# Reshaping a minibinder against a Bacillus ABC system middle component

The target is the middle component of a three-component ABC system from the Bacillus cereus group, possibly just one domain of it.

Target sequence: MNLWNQRPTEVENLLNHAFLGRIIRNFVQAYCNERKEAVPYELLFVFLPLVLQEYYRNALPKTTKTSMHIWLQANPQLKMGFAGKNKDLIPFIRETIIFLMNRGLLAMELDGKIKLGNKGFKRKKLTNTTEVEDCIKKAKFIGKWFAKTGTTNTIFVIWGIRP

The binder is a three-helix protein of 72 residues.

Starting design: HLTEKELEEAEDEILEAAKKELEEFGKKHGIPPLTTAMYIAAADITLDDDSLTLEQQIKIVKILIEEAKKEA

The two are predicted to dock like this:
Amino acid sequence: MNLWNQRPTEVENLLNHAFLGRIIRNFVQAYCNERKEAVPYELLFVFLPLVLQEYYRNALPKTTKTSMHIWLQANPQLKMGFAGKNKDLIPFIRETIIFLMNRGLLAMELDGKIKLGNKGFKRKKLTNTTEVEDCIKKAKFIGKWFAKTGTTNTIFVIWGIRP
Amino acid sequence: HLTEKELEEAEDEILEAAKKELEEFGKKHGIPPLTTAMYIAAADITLDDDSLTLEQQIKIVKILIEEAKKEA
């Protein structure tokens, strides 16, 4: 039975999760490489506006050596509405994590933390467009930056996000 | 009849043709680059799906291209 040919909703599922899955997986890879630890599950729900919205992406510092706390003190306007934007993404992110785990692209440790799975994307580069490349680059940047900043609780306090 | 290598080559050729068509259409019709990337990423992961035959993969990729044209 050819499920994909007869279900526009299944095509929409691919469209919702394939690209977002690349963003999330690049974050996970960079975090794990830097910290040598799997990603606390809840961190996957608090970074995406920083990548997907040009407003945040263009405001990010040039280097991960920049203290997140000090940088946000200098840019307090970035905290406004950030929690709400993350809350809006929760169902999409949850579904994307499941999508990735079903394909072996992410895996969950016994304590619920997220690491890379046994499979990878066969093709590392999707397109040559500047905005797509910038999104992937910033996902890697933020993964490393979060890993260097500290605990999940520290990141939540810095951004004013309640668990 | 196809070897694993021949199948992989066919999948790569299908993806490159789809990317070219999607990118050319998107540029011509002013579709945002991130939108075009969503279709390319969907095509890429479809062609990596070992549970699908090559015929099924091609059908889904063709549907993705047709859906992308509706963005115009």
């Amino acid at each position: 039975m050819n499920l994909w040919n007869q279900r526009p909703t299944e095509v929409e599922n691919l469209l919702n999760h394939a690209f977002l899955g690349r963003i999330i997986r690049n974050f996970v890879q960079a975090y794990c490489n830097e910290r040598k630890e799997a990603v606390p599950y809840e961190l996957l729900f608090v970074f995406l506006p920083l990548v997907l919205q040009e407003y945040y992406r263009n405001a990010l510092p040039k280097t991960t050596k920049t203290s997140m706390h000090i940088w946000l003190q200098a840019n307090p306007q970035l905290k406004m509405g950030f929690a709400g934007k993350n809350k809006d993404l929760i169902p999409f992110i949850r579904e994307t994590i499941i999508f990735l785990m079903n394909r072996g692209l992410l895996a969950m440790e016994l304590d619920g933390k997220i690491k890379l799975g046994n499979k990878g994307f066969k093709r590392k580069k999707l397109t040559n467009t500047t905005e797509v490349e910038d999104c992937i680059k910033k996902a890697k940047f933020i993964g490393k930056w979060f890993a260097k900043t500290g605990t999940t609780n520290t990141i939540f306090v810095i951004w004013g996000i309640r668990p | 009849h196809l070897t694993e290598k021949e199948l992989e080559e066919a999948e790569d050729e299908i993806l490159e043709a789809a990317k070219k068509e999607l990118e050319e259409f998107g540029k011509k019709h002013g579709i945002p680059p991130l939108t075009t990337a969503m279709y390319i990423a969907a095509a890429d992961i479809t062609l990596d799906d070992d549970s699908l035959t090559l015929e099924q993969q091609i059908k889904i990729v063709k549907i993705l291209i047709e859906e992308a044209k509706k963005e115009a």

The target's site centers on a hydrophobic patch formed by L14, L15, A18, F19 and F99. Beside it lie R22, R103 and a loop carrying K122, R123 and L126. The binder meets this surface mainly with helix 2.

All structures and binding outcomes here are computed predictions, with no experimental measurements behind them. Each step mutates the working design, the best so far, and is compared with it.

## Helix 2 and the hydrophobic patch

Step 1. Due to L15I/A42K, the predicted interaction is severely undermined. Binder L15, in helix 1, lies against target R123, and A42, in helix 2, rests on target L14. The variant has no reliable docked arrangement. A long, charged lysine probably fits poorly in the alanine's nonpolar spot, though the isoleucine may contribute.

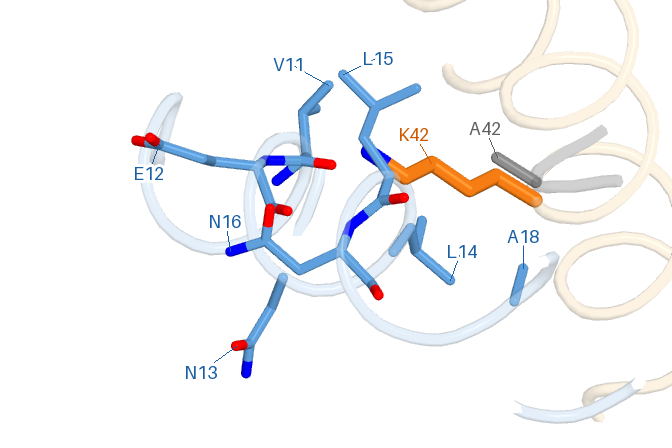
A42K, laid onto the earlier design's pose near target L14, L15 and A18, with the old side chain gray, the new one orange and target residues blue. Each close-up shows one of several predicted models, with close polar atoms joined by dashes; the text goes by what most predictions agree on, which may be fewer bonds.

Step 2. Looking at Y39K, the predicted binding verdict is strongly unfavorable. Binder Y39 covers target L15, and with lysine there the complex cannot be modelled with confidence. This single mutation suggests that the leucine is better served by a broad ring than by a flexible, charged chain.

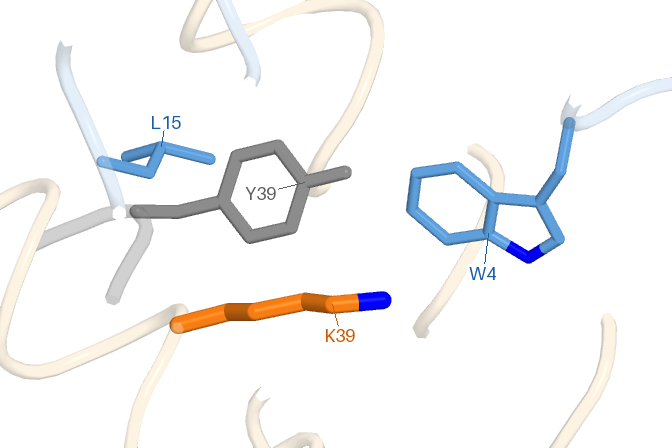
Y39K with target W4 and L15.

Step 3. For the binder carrying A37K, predicted association is heavily disfavored relative to the working design. Binder A37 nestles against target F19 and V132, and the variant finds no convincing placement. Lysine likely brings too much bulk and charge between these hydrophobic groups.

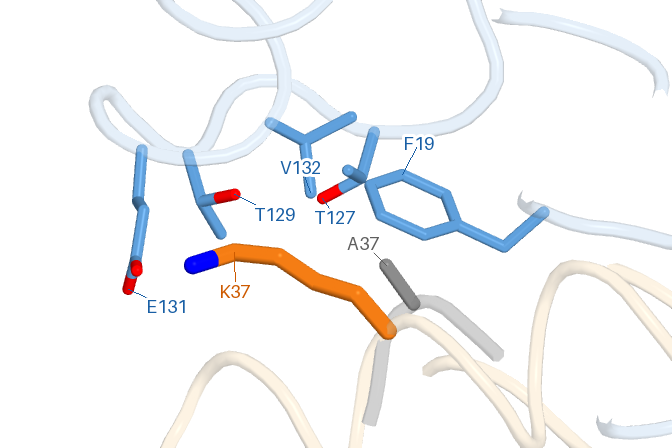
A37K with target F19, T127, T129, E131 and V132.

## The flank facing the target's basic loop

Step 4. The I40Y/L52F variant's modelled grip is far looser than before. Binder I40 leans on target L126, while L52, in a binder loop, has no lasting target contact. With both enlarged to aromatics, docking becomes uncertain, and the contacts cannot show which is responsible.

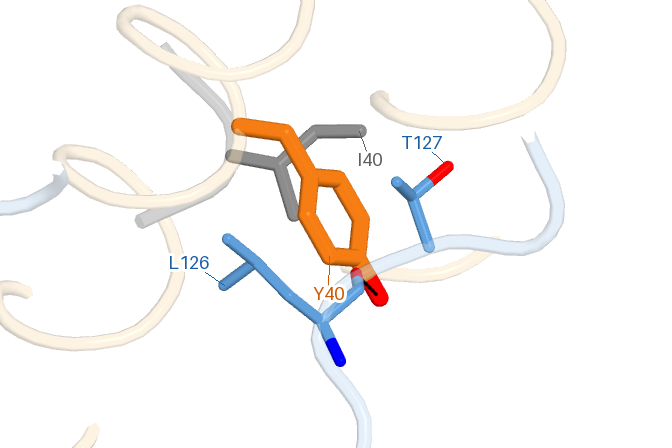
I40Y with target L126 and T127.

Step 5. The I40Y/I63V variant is predicted to be detrimental to binding. Binder Y40 touches target L126 and T127 and hydrogen-bonds to the L126 backbone, but binder K19 loses its own bond to that backbone. In helix 3, I63 grazes target W4 and V11, whereas valine reaches only V11. The tyrosine seems to trade one hydrogen bond for another. Since this variant does dock, L52F probably played a part in the previous result.

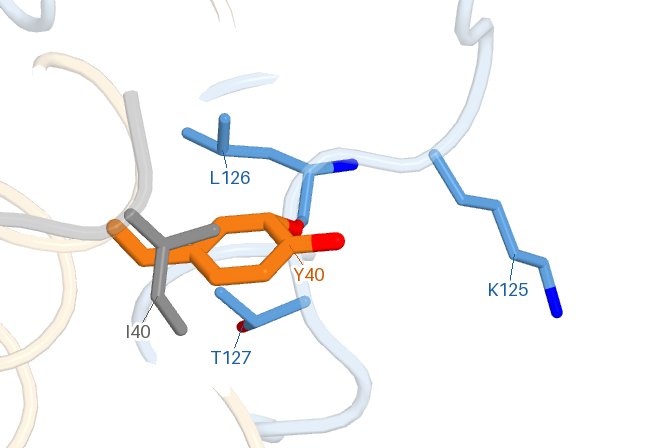
I40Y with target K125, L126 and T127.

Step 6. Against the target, L47K/Q56A makes for a much worse predicted binder. Binder L47 only brushes target R123, Q56 in helix 3 has no persistent contact, and the variant has no dependable binding mode. Such sparse contacts explain little, although lysine could be repelled by the positive loop.

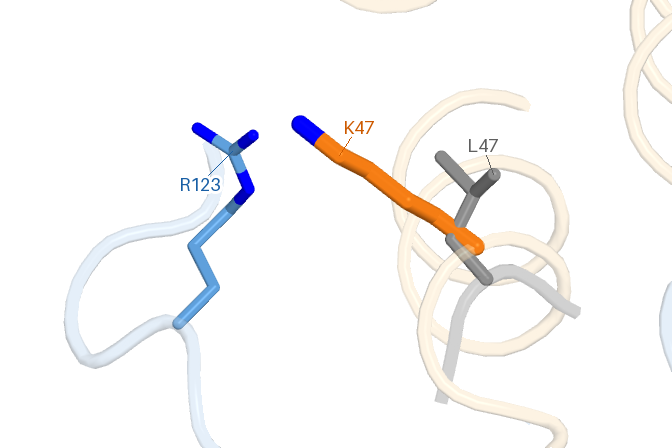
L47K with target R123.

## The central face and its charged rim

Step 7. Due to L15Q/M38I, the predicted interaction is greatly reinforced. Binder Q15 lies along target R123 as the leucine did, and I38 keeps methionine's partners, target L15 and F19. Two salt bridges disappear, from binder D44 to target R123 and from binder D48 to target K122. The contacts do not explain the gain, though the more rigid isoleucine may fit the patch more snugly. Both mutations enter the working design.

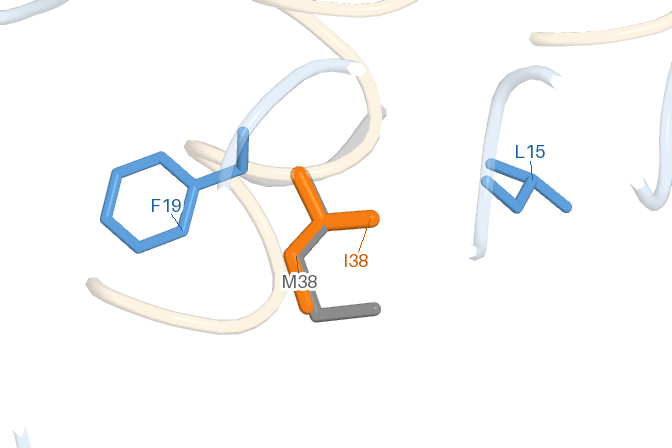
M38I with target L15 and F19.

Step 8. Looking at Q15L/D44S, the predicted binding verdict is favorable. Binder position 15 returns to leucine, still against target R123. Binder D44 pairs with target R22 and touches R123, while the smaller S44 simply hydrogen-bonds to R22. Binder K19 shifts its hydrogen bond from the target's L126 backbone to that of K125, and now lies against L126.

Serine may be cheaper to bury than aspartate, but the restored leucine could also account for the gain. Both are carried forward, leaving M38I and D44S as the differences from the start.

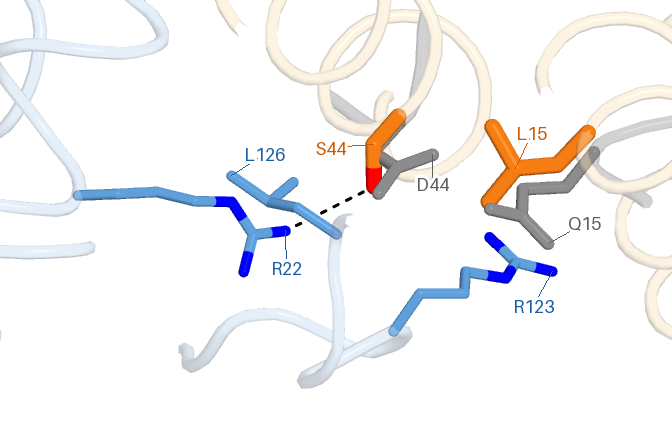
D44S and Q15L with target R22, R123 and L126.

Step 9. For the binder carrying E11G/A41I, predicted association is strongly disfavored. Binder E11, in helix 1, gives up a salt bridge to target R123, and glycine tends to destabilize helices. Binder I41 keeps alanine's contacts with target A18, F19 and L126 and adds R22. Binder I45 gains neighbors too, but L34 leaves target V132 and C135, and K19 loses its backbone bond. The branched isoleucine may tilt helix 2, though its effect cannot be separated from the glycine's.

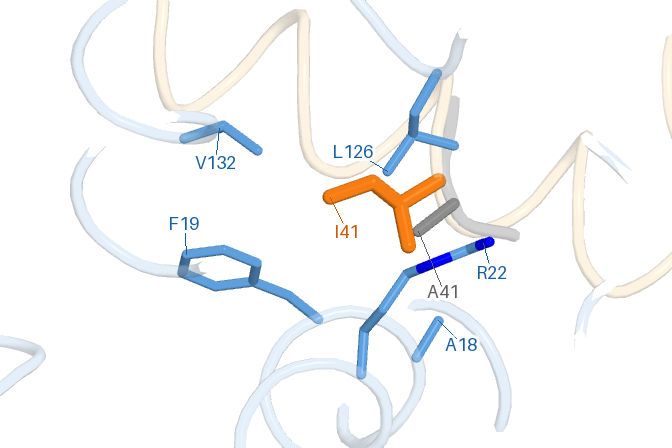
A41I with target A18, F19, R22, L126 and V132.

Step 10. The K19Y/E67Y variant's computed grip is much looser than before. Binder Y19 touches target T127 but loses lysine's hold on K125 and L126. In helix 3, Y67 contacts target R7 and V11 but cannot make glutamate's salt bridge to R7. Binder L34 also slips off target F19, V132 and C135. The rings apparently fail to repay the polar interactions they replace.

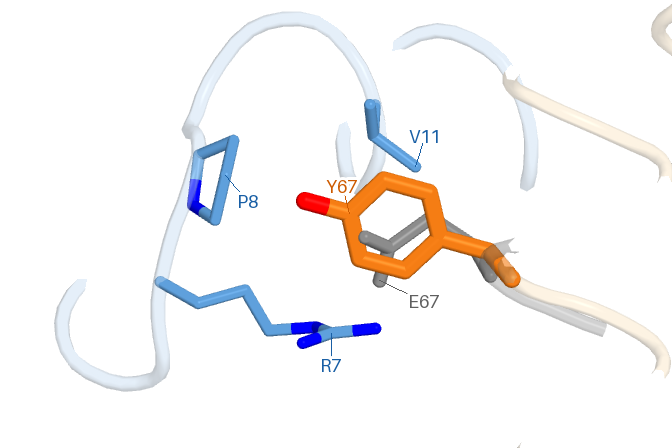
E67Y with target R7, P8 and V11.

## The far end of helix 2

Step 11. Scoring L15P/I45T gives a highly detrimental predicted verdict. Binder L15 rests on target R123 and I45 on target F99 and R103, and the variant does not settle into a credible complex. Proline may break helix 1, while threonine offers F99 less nonpolar surface. Either could suffice.

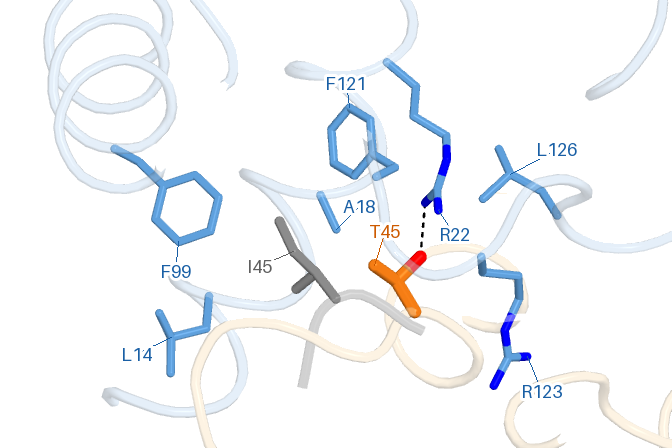
I45T with target L14, A18, R22, F99, F121, R123 and L126.

Step 12. Against the target, I45R makes for a far worse predicted binder. This change alone, at the binder's contact with target F99 and R103, leaves the docking unresolved. Arginine would put a positive charge beside both a hydrophobic ring and another arginine. Together with the threonine result, this suggests that position 45 needs a nonpolar side chain.

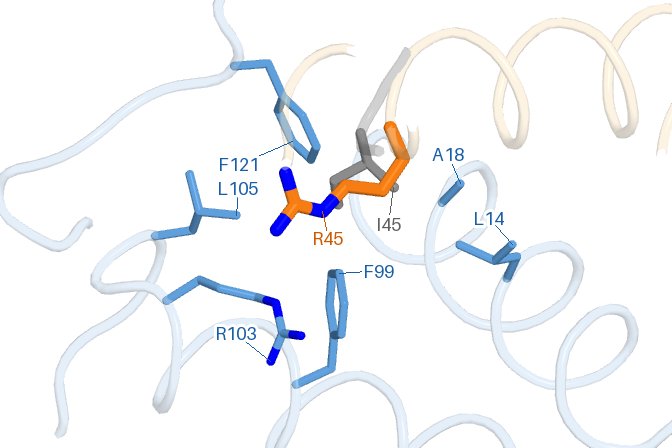
I45R with target L14, A18, F99, R103, L105 and F121.

Step 13. Due to L47E/L64A, the modelled interaction is badly undermined. Binder L47 hydrogen-bonds to target R123 through its backbone, and L64, in helix 3, contacts target L15. No trustworthy complex emerges. Glutamate might seem suited to the basic loop, but a backbone bond needs no charged side chain, and losing two leucines may weaken both the interface and the binder's fold.

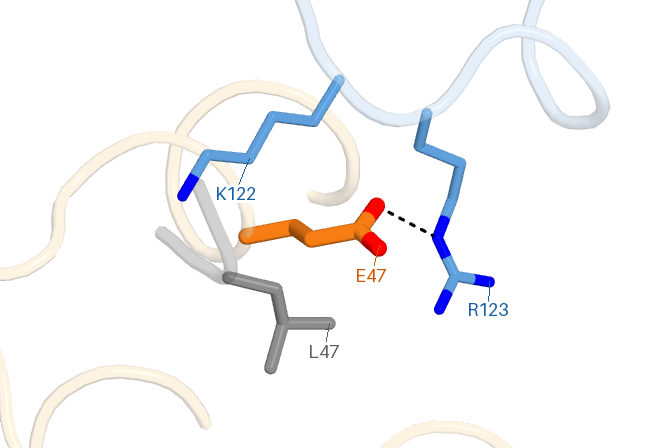
L47E with target K122 and R123.

## The outer helices and the F19 pocket

Step 14. Looking at I63K, the predicted binding verdict is very unfavorable. Binder K63 still touches target V11, as the isoleucine does, and binder K19 even gains a bond to the target's L126 backbone. The contacts alone do not explain the drop, but a charge beside valine is plausibly costly.

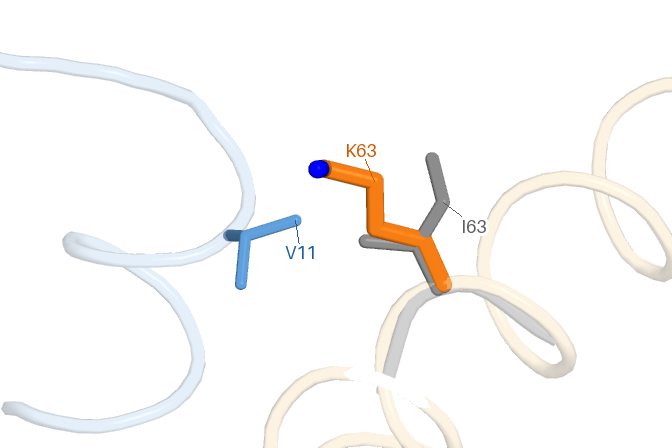
I63K with target V11.

Step 15. For the binder carrying K19I/T46F, predicted association falls far below that of the working design. Binder I19 touches target L126 and T127 but cannot donate lysine's hydrogen bond to K125. Binder F46 presses on target L14, which threonine only skims. Binder E23 picks up target N128 and T129, and I45 adds F121. However, I45 leaves R103, and binder I63 and L64 lose target V11 and L15. The bulky ring may be levering helix 3 away.

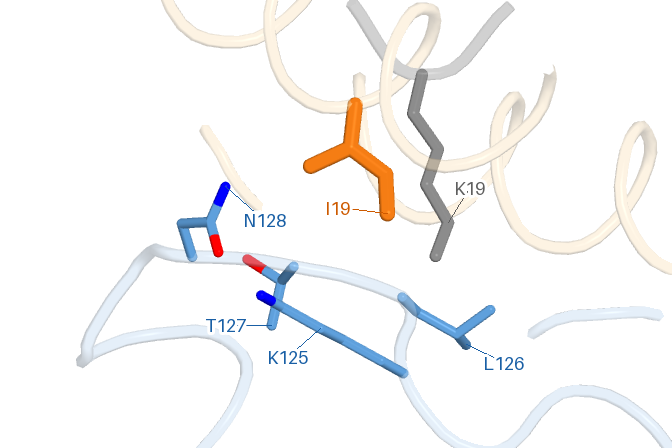
K19I with target K125, L126, T127 and N128.

Step 16. The A41M variant's predicted grip is tighter than before. Binder A41 contacts target A18, F19 and L126. Methionine keeps the latter two, gives up A18 and extends to R22 and V132. Binder E11 gains a salt bridge to target K122, A37 meets T127, and L34 releases V132. Binder K19 swaps its hold on K125 and the L126 side chain for a bond to the L126 backbone.

Flexible and unbranched, methionine can probably fill space that the isoleucine of step 9 could not use well, though that variant also carried E11G. A41M is kept.

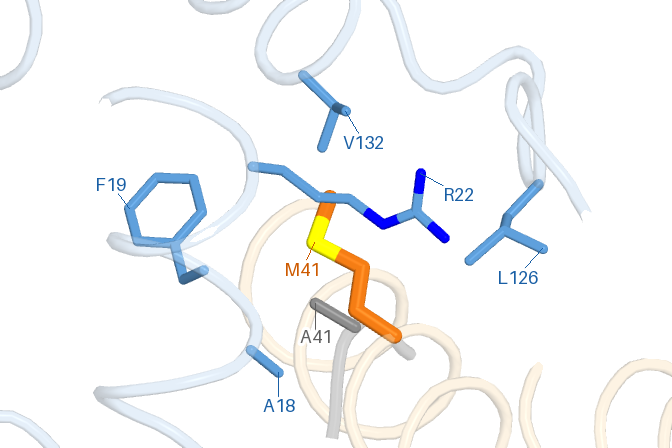
A41M with target A18, F19, R22, L126 and V132.

## The interface as a whole

The best design carries M38I/A41M/D44S. It is predicted to bind far better than the start, with a confidently modelled interface.

Final design: HLTEKELEEAEDEILEAAKKELEEFGKKHGIPPLTTAIYIMAASITLDDDSLTLEQQIKIVKILIEEAKKEA

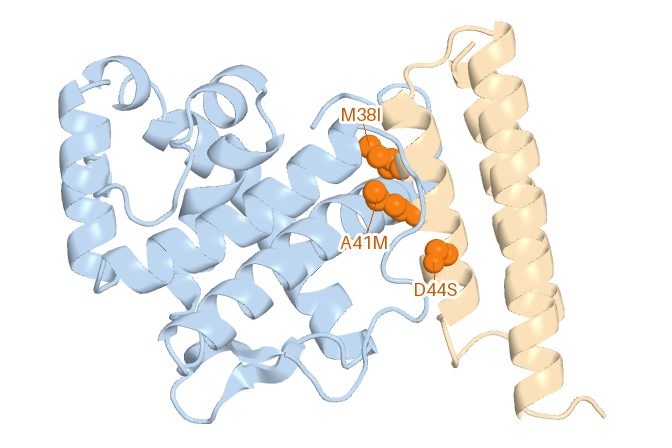
The final complex, with the target pale blue, the binder pale orange and the side chains that differ from the start as orange spheres.

The predictions favor a largely nonpolar face on binder helix 2. I38 and Y39 cover target L15, a long, flexible M41 reaches between F19, L126 and V132, and a hydrophobic I45 meets F99 and F121. Binder positions 37 and 42 appear best left small, while 63 and 64 suit aliphatic side chains. The favored design has a small, neutral serine at 44, though that change was never tested alone.

Charge is favored at the rim. Binder E11, D12, E16, D49, D50, E67 and E71 pair with target K122, R123, R103, K119 and R7, and binder K19 bonds to the loop backbone. The predictions argue against positive charges at binder positions 37, 39, 45 and 63. More tentatively, since these mutations came in pairs, they discourage glycine or proline in helix 1 and the replacement of polar rim residues with bulky hydrophobic ones.